# Designing a minibinder for a Methylocystis plasmid stabilization protein

The target is a plasmid stabilization protein from Methylocystis, or possibly one domain of it.

Target sequence: MTRKVAFSNATLRDLDEIFEYLAEQSQDLARARRLLDSILDHLEKIASFSTMFGRPRDELALGLRGFAYKKYVIYLRYEGKSLLVVNILHARRDAQALFGPEGGPSP

The binder is a helical miniprotein of 90 residues.

Starting design: MSAEEIYLELRELMELAEEMLEDFFADDPDDFPDDDEDDYEFLFENLQDLIDEILKLYDEYNSLEGSNPSVDKAYEKVLSLFNEFKEAVQ

Here is the predicted structure of the unmutated complex.
Amino acid sequence: MTRKVAFSNATLRDLDEIFEYLAEQSQDLARARRLLDSILDHLEKIASFSTMFGRPRDELALGLRGFAYKKYVIYLRYEGKSLLVVNILHARRDAQALFGPEGGPSP
Amino acid sequence: MSAEEIYLELRELMELAEEMLEDFFADDPDDFPDDDEDDYEFLFENLQDLIDEILKLYDEYNSLEGSNPSVDKAYEKVLSLFNEFKEAVQ
Repeated sequence: MTRKVAFSNATLRDLDEIFEYLAEQSQDLARARRLLDSILDHLEKIASFSTMFGRPRDELALGLRGFAYKKYVIYLRYEGKSLLVVNILHARRDAQALFGPEGGPSP
Repeated sequence: MSAEEIYLELRELMELAEEMLEDFFADDPDDFPDDDEDDYEFLFENLQDLIDEILKLYDEYNSLEGSNPSVDKAYEKVLSLFNEFKEAVQ
């Protein structure tokens, strides 16, 4: 079953932050764009598979899964014909501080 | 689970694991230089989960269909890359 990738508002903010950080560190906007494109391509590949990927993280939010890509953890939830990306955080970031008892960021 | 369904899932898992492992070993100028051992712990856990499922499906597939050279080749490559990864991050 092929799924469509959907992004939470929190993920859109995460991607902006990642881009800004990379552009500042590399001083190279094209390089920062290529990393964002690689993240998006990877998500499309995962969504194209019928298999559900990622380690369950129900302790953070019900149905949440975490999947590593480069230095980031992609937090996602499988929702029928959609793959919802909930957040993309640097691997060192404390996910418990972000995800509260409500199960993740607001819509 | 049919042999065709096992084959598809096994192929998907092996393709993803191979990509993750090759990306880890790639000298990619688009990555920023923030290499931290903490980054690899979660990657290791995800890869171990993938490898565990690959091992299970490979055994199931072979019990139903016998050996398939293209499956065997991809399987051995993934295991070889994962062993190299484990040595690199320990």

The target's site combines a hydrophobic patch (F49, F53, F67, A68) with basic residues (R31, K45, R55, K70, K71, R92). The binder faces it with its first two helices and the acidic loop between them. All structures here are computed models, and every outcome is predicted rather than measured. Each mutant is built on the best design so far, called the working design, and compared with it.

## D36->E + N46->T + D49->Y

Binder D36, in the loop, and D49, in helix 2, form salt bridges with target R92 and R55, respectively. Binder N46 touches target F67 and A68. What happens when all three change?

Prediction: The mutant ranks better and becomes the working design. Binder Y49 lies against target G54, R55 and P56, T46 retains a hydrogen bond to the target's A68 backbone, and E36 has no steady partner. The ring's broad packing may help, though no mutation is isolated.

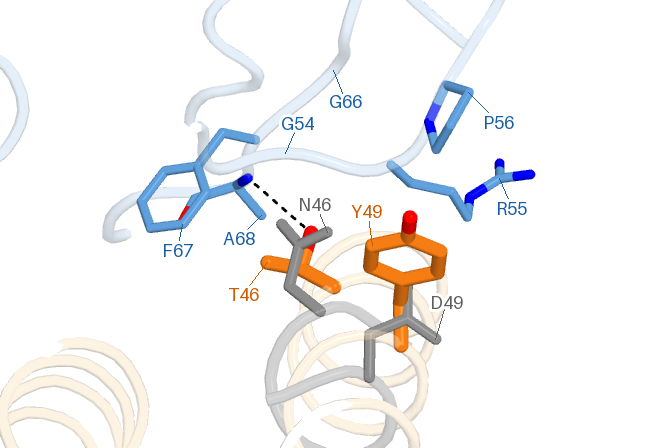
Binder N46->T and D49->Y near target R55, P56, F67 and A68, with old side chains gray, new ones orange and target residues blue. In every panel, a dashed line is a polar contact in that particular model; the discussion ignores those that don't recur across predictions.

## D30->T + L43->A

Binder D30 engages target R31 and R34 from the loop, while L43 in helix 2 rests on target A68. How do threonine and alanine fare there?

Prediction: The predicted loss is large, and both mutations are dropped. The mutant cannot be placed reliably on the target, so its contacts offer no explanation, and either mutation could be responsible.

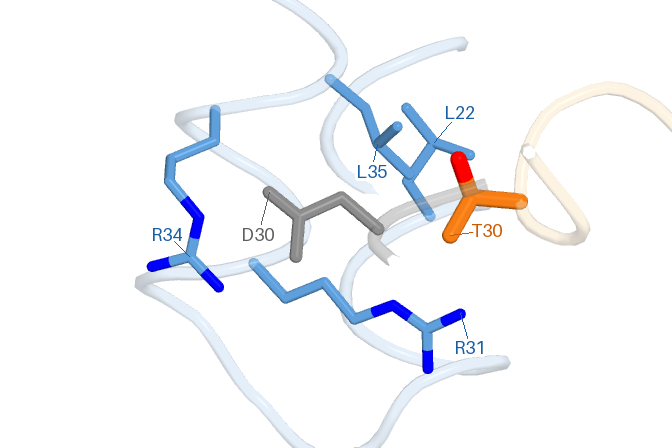
Binder D30->T near target R31 and R34, with the mutant laid onto the earlier design's pose.

## L16->I

Binder L16, in helix 1, contacts target F53 and F67. What does moving the side chain's branch point do?

Prediction: This mutation is expected to enhance affinity and is kept. Binder I16 holds both contacts and adds target K45 and F49, while binder D23 gains a salt bridge with target K70. Isoleucine, branched nearer the backbone, probably fits this aromatic patch more closely.

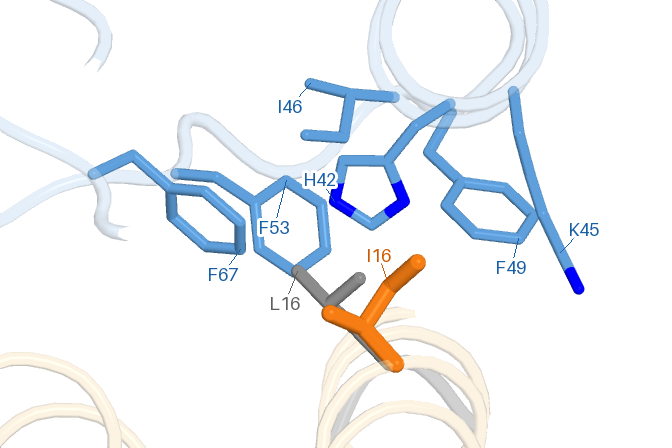
Binder L16->I among target K45, F49, F53 and F67.

## E9->H + L50->M

Binder E9, in helix 1, only grazes target T51, and L50 in helix 2 meets target F53. What follows from histidine and methionine?

Prediction: The predicted effect is positive, and both are carried forward. Binder H9 sits against target S50 and T51, hydrogen bonding to T51. Binder M50 still meets target F53, while binder E15 leaves target F49. A polar ring plausibly suits this hydroxyl-bearing loop, although the two mutations share the result.

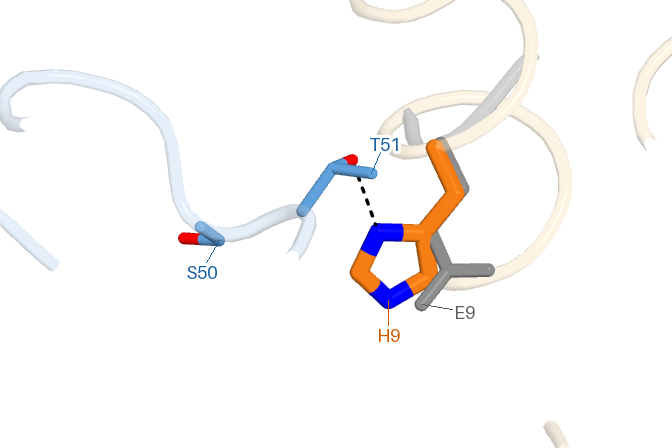
Binder E9->H beside target S50 and T51.

## M20->L + F42->A

Binder M20, in helix 1, touches target F67, and F42 in helix 2 touches target V73 and A91. How does the interface respond to leucine and alanine?

Prediction: The mutant is superior by the score and becomes the working design. Binder L20 reaches target F67 and Y69, A42 only brushes target A68 and V73, and binder M50 gains target F67. Removing the ring may let the helices settle onto the patch, but the effects cannot be separated.

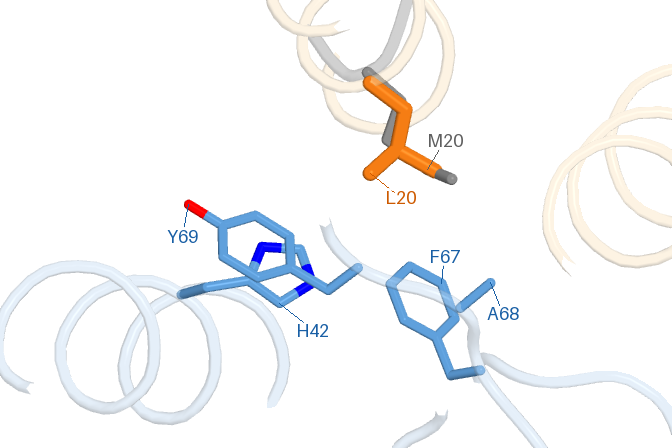
Binder M20->L near target F67 and Y69.

## D30->L + D38->A + V71->I

In the binder's loop, D30 forms salt bridges with target R31 and R34, and D38 skims target K71. Binder V71, in helix 3, has no steady target contact. What do three nonpolar replacements do?

Prediction: The ranking is about the same, so the working design stays. Binder L30 leans on target R31 without the salt bridges, and A38 and I71 find no lasting partners. Those exposed charge pairs may contribute little, since water competes for them.

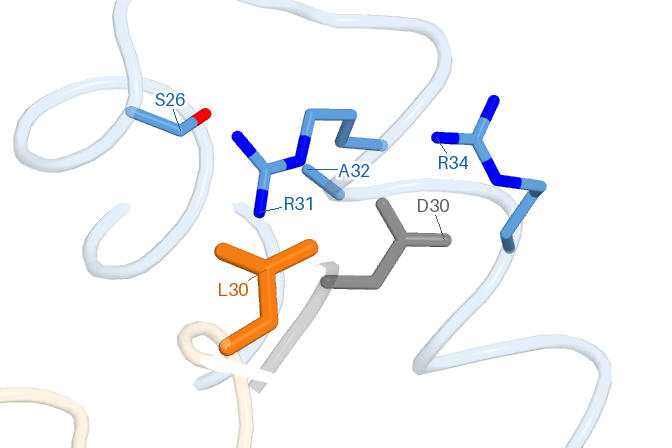
Binder D30->L near target R31 and R34.

## F32->P + D39->E

Binder F32 lies against target L22, Q25, S26 and R31, while D39, also in the loop, barely reaches target A91 and R92. What comes of proline and a longer acid?

Prediction: The predicted effect is neutral, and neither is kept. The ring's contacts vanish, but the backbone of binder P32 hydrogen bonds to target K71, which binder E39 and D31 also engage. The loop seems able to trade one set of contacts for another.

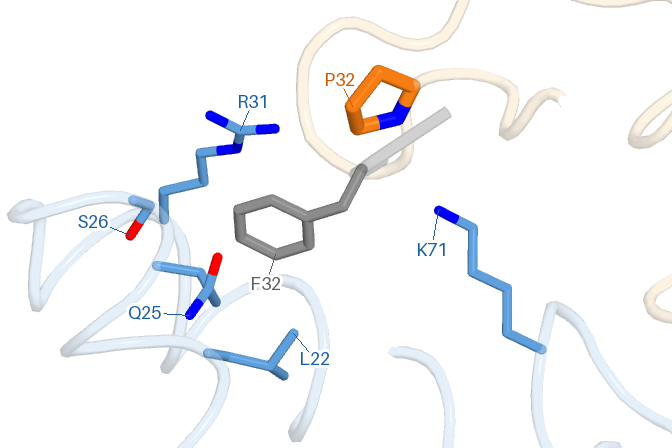
Binder F32->P near target L22, Q25, S26, R31 and K71.

## H9->N + E12->Y + E45->I

In helix 1, binder H9 touches target S50 and T51, and E12 hydrogen bonds to their backbone and side chains. Binder E45, in helix 2, forms a salt bridge with target R55. How does this combination compare?

Prediction: The mutant ranks far worse and is discarded. Binder N9 bonds only to target S50, Y12 retains only packing against target F49, and I45 touches target R55 without a charge. Losing most of the hydrogen bonds to the target's S50–T51 loop is a plausible cause, though no single mutation can be blamed.

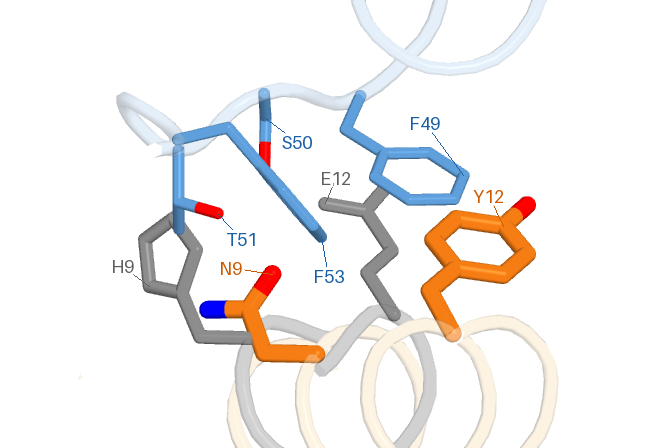
Binder E12->Y and H9->N near target F49, S50 and T51.

## D30->L + E36->D

Binder D30 pairs with target R31 and R34, and in the working design E36 pairs with target R92. What if one loop acid becomes leucine and the other is shortened?

Prediction: Affinity is expected to stay about level, and the working design stands. Binder L30 rests on target S26 and R31, and D36 maintains the salt bridge to target R92. Either acid appears adequate at binder position 36.

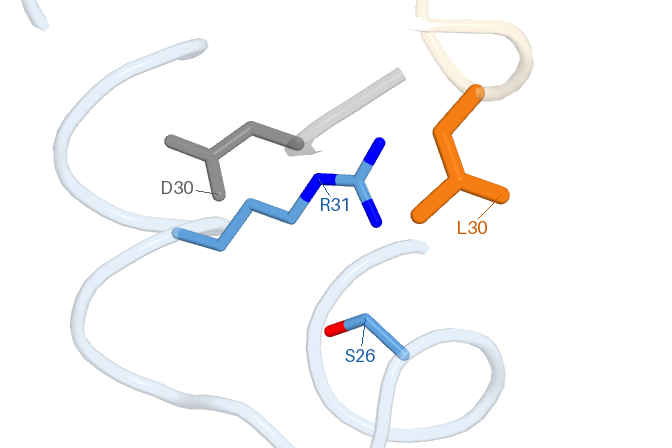
Binder D30->L near target S26 and R31, with the old binder laid onto the new pose.

## L13->F + K56->A

Binder L13, in helix 1, contacts target T51 and F53, whereas K56 in helix 2 has no steady target partner. What do phenylalanine and alanine bring?

Prediction: There is no clear predicted gain or loss, and neither is adopted. Binder F13 meets the same two target residues, and A56 stays out of the interface. The larger ring apparently fits without finding useful new surface.

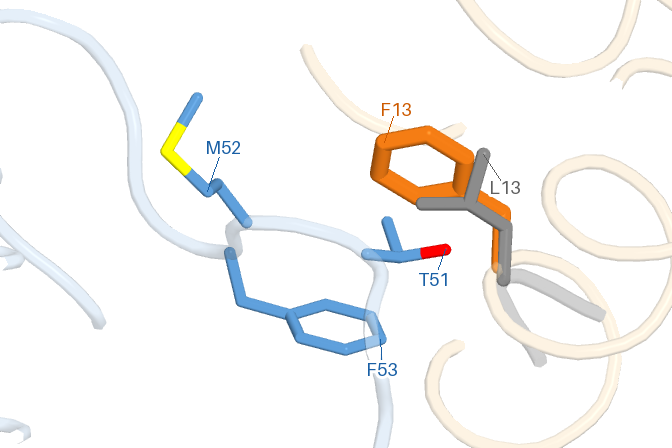
Binder L13->F beside target T51 and F53.

## E15->R + E19->R + E45->Y

Binder E15 and E19, in helix 1, both form salt bridges with target K45, and binder E45 forms one with target R55. What is the effect of replacing all three acids?

Prediction: The mutant ranks about equally and is set aside. Binder R15 contacts target F49, R19 brings a like charge near target K45, and Y45 lies against target R55. These salt bridges seem dispensable, although new packing could be offsetting their loss.

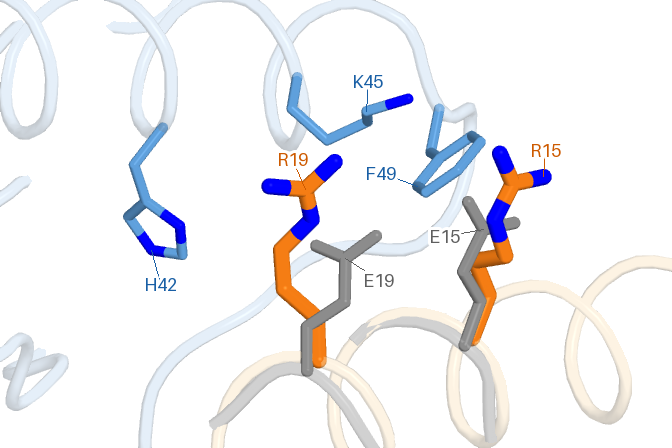
Binder E19->R and E15->R near target K45 and F49.

## D28->N + M50->L

Binder D28, in the loop, grazes target K70, and M50 spans target F53 and F67. What happens with an amide at the first and leucine restored at the second?

Prediction: The score hardly moves, so the working design stays. Binder N28 has no steady contact, and L50 retains target F53 but not F67. Either hydrophobic residue seems to serve, which hints that H9 mattered more in E9->H + L50->M.

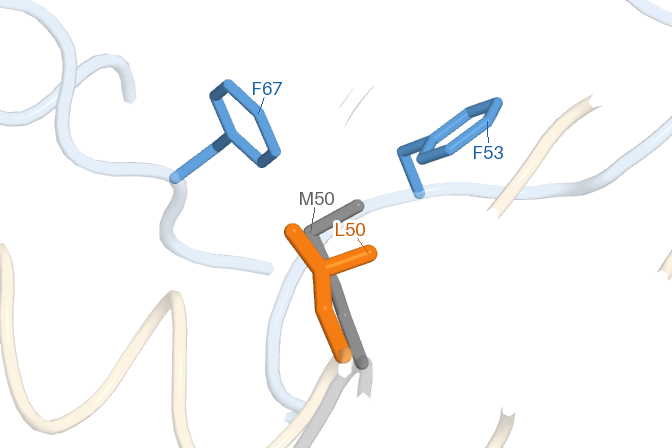
Binder M50->L beside target F53 and F67.

## E19->W + D38->K

Binder E19 pairs with target K45, while D38 lightly touches target K71. How are tryptophan and lysine received?

Prediction: The mutations are expected to reduce affinity sharply and are dropped. Binder W19 contacts target H42, K45, I46 and F53, and K38 has no steady partner. Meanwhile, binder H9 and E12 lose contacts with target S50, and L13 loses target F53.

Since the mutant with arginine at binder position 19 held its rank, the missing salt bridge is an unlikely explanation. The bulky ring may displace helix 1, or the lysine may be unfavorable near a basic surface.

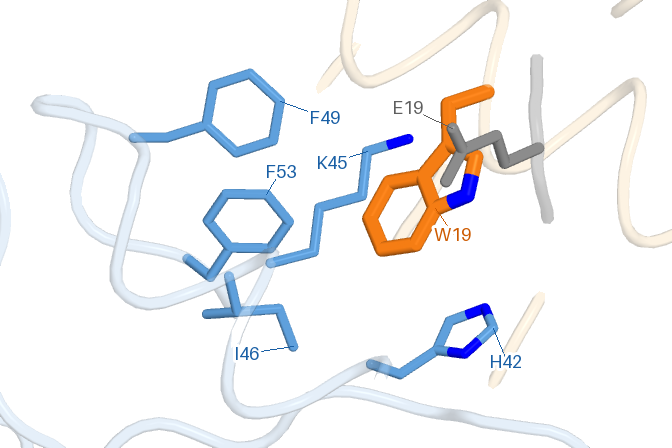
Binder E19->W among target H42, K45, I46 and F53.

## F32->Y + P33->A + E36->Q

In the loop, binder F32 covers target L22, Q25, S26 and R31, P33 has no steady partner, and E36 pairs with target R92. Where do these three mutations lead?

Prediction: The predicted effect is negligible, and none is retained. Binder Y32 moves to target K71, which A33 just brushes. Binder Q36 loses the salt bridge, and D30 loses contacts with target R31 and R34. The loop again seems to have comparable alternative arrangements.

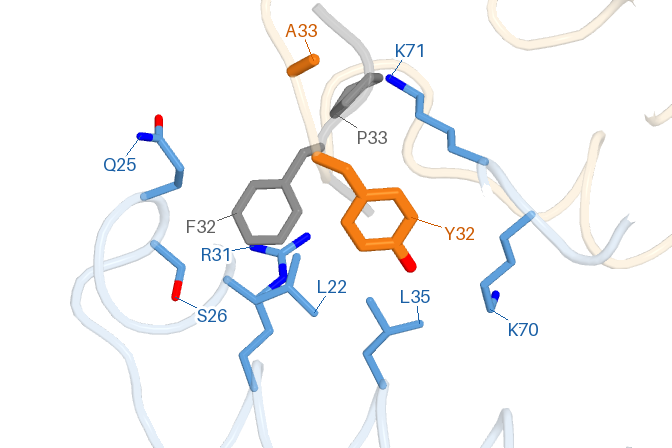
Binder F32->Y and P33->A near target L22, R31 and K71.

## D30->L + D39->F

Binder D30 engages target R31 and R34, and D39 sits at the edge of target A91 and R92. What do two hydrophobic residues do in this loop?

Prediction: The mutant ranks alongside the working design, which stays. Binder F39 contacts target A68, Y69, K70, K71 and A91, but L30 has no steady partner, and binder E12, P29 and F32 lose contacts. Gains and losses may cancel.

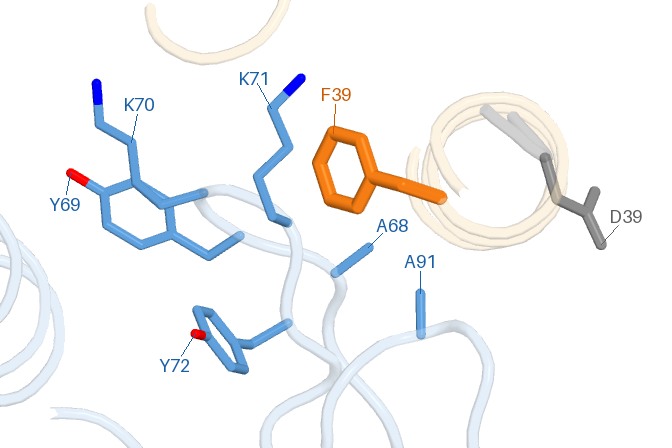
Binder D39->F near target A68, Y69, K70, K71 and A91, with the old binder laid onto the new pose.

## L20->Q + D39->E

Binder L20 lies against target F67 and Y69, and D39 skims target A91 and R92. How do glutamine and glutamate compare?

Prediction: Little change in affinity is expected, and neither is kept. Binder Q20 hydrogen bonds to target H42 and the A68 backbone, while binder E39 touches target R92. Well-placed polar bonds may substitute for leucine's packing.

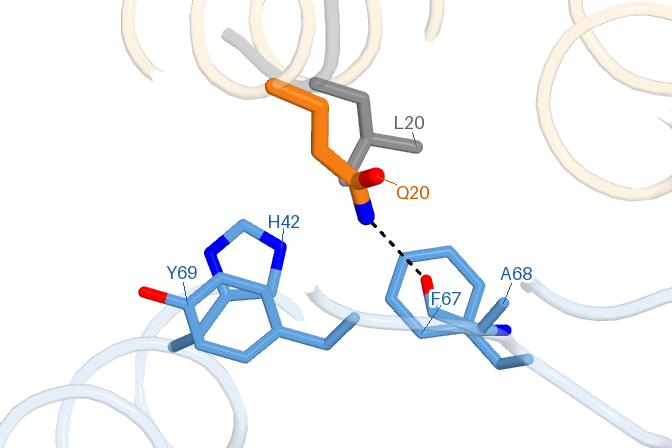
Binder L20->Q near target H42, F67, A68 and Y69.

## The final design

The best design overall carries E9->H + L16->I + M20->L + D36->E + F42->A + N46->T + D49->Y + L50->M. It ranks far better than the start, and its interface is predicted with confidence.

Final sequence: MSAEEIYLHLRELMEIAEELLEDFFADDPDDFPDDEEDDYEALFETLQYMIDEILKLYDEYNSLEGSNPSVDKAYEKVLSLFNEFKEAVQ

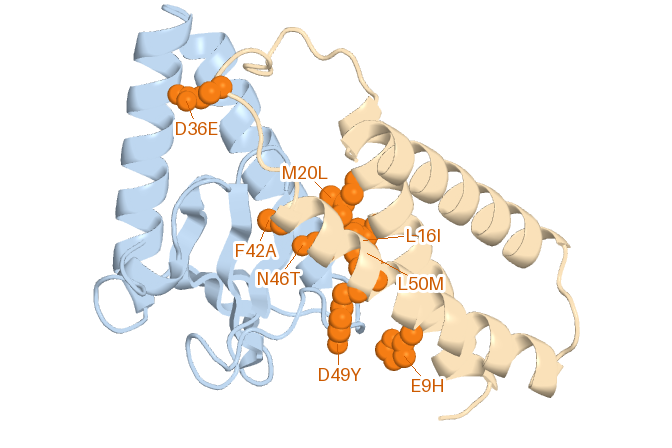
The final complex, with the target pale blue, the binder pale orange and side chains that differ from the start as orange spheres.

## What this target wants from a binder

The predictions favor close hydrophobic packing around target F49, F53 and F67. Isoleucine at binder position 16 has the clearest support, with leucine or phenylalanine at 13 and methionine or leucine at 50. Binder position 20 accepts leucine or a hydrogen-bonding glutamine.

They also favor polar partners, binder H9 and E12, for target S50 and T51. On helix 2, the favored combination has a small residue at 42, T46 bonding to the target's A68 backbone and Y49 over target G54 to P56, though none was tested alone.

The binder's loop and peripheral salt bridges tolerate many changes without predicted gain. Avoid the combinations with large predicted losses: disrupting binder H9, E12 and E45 together, pairing tryptophan at 19 with lysine at 38, and shrinking L43 alongside D30->T. Because mutants with leucine at binder position 30 hold their rank, L43 looks the more important of that pair to preserve.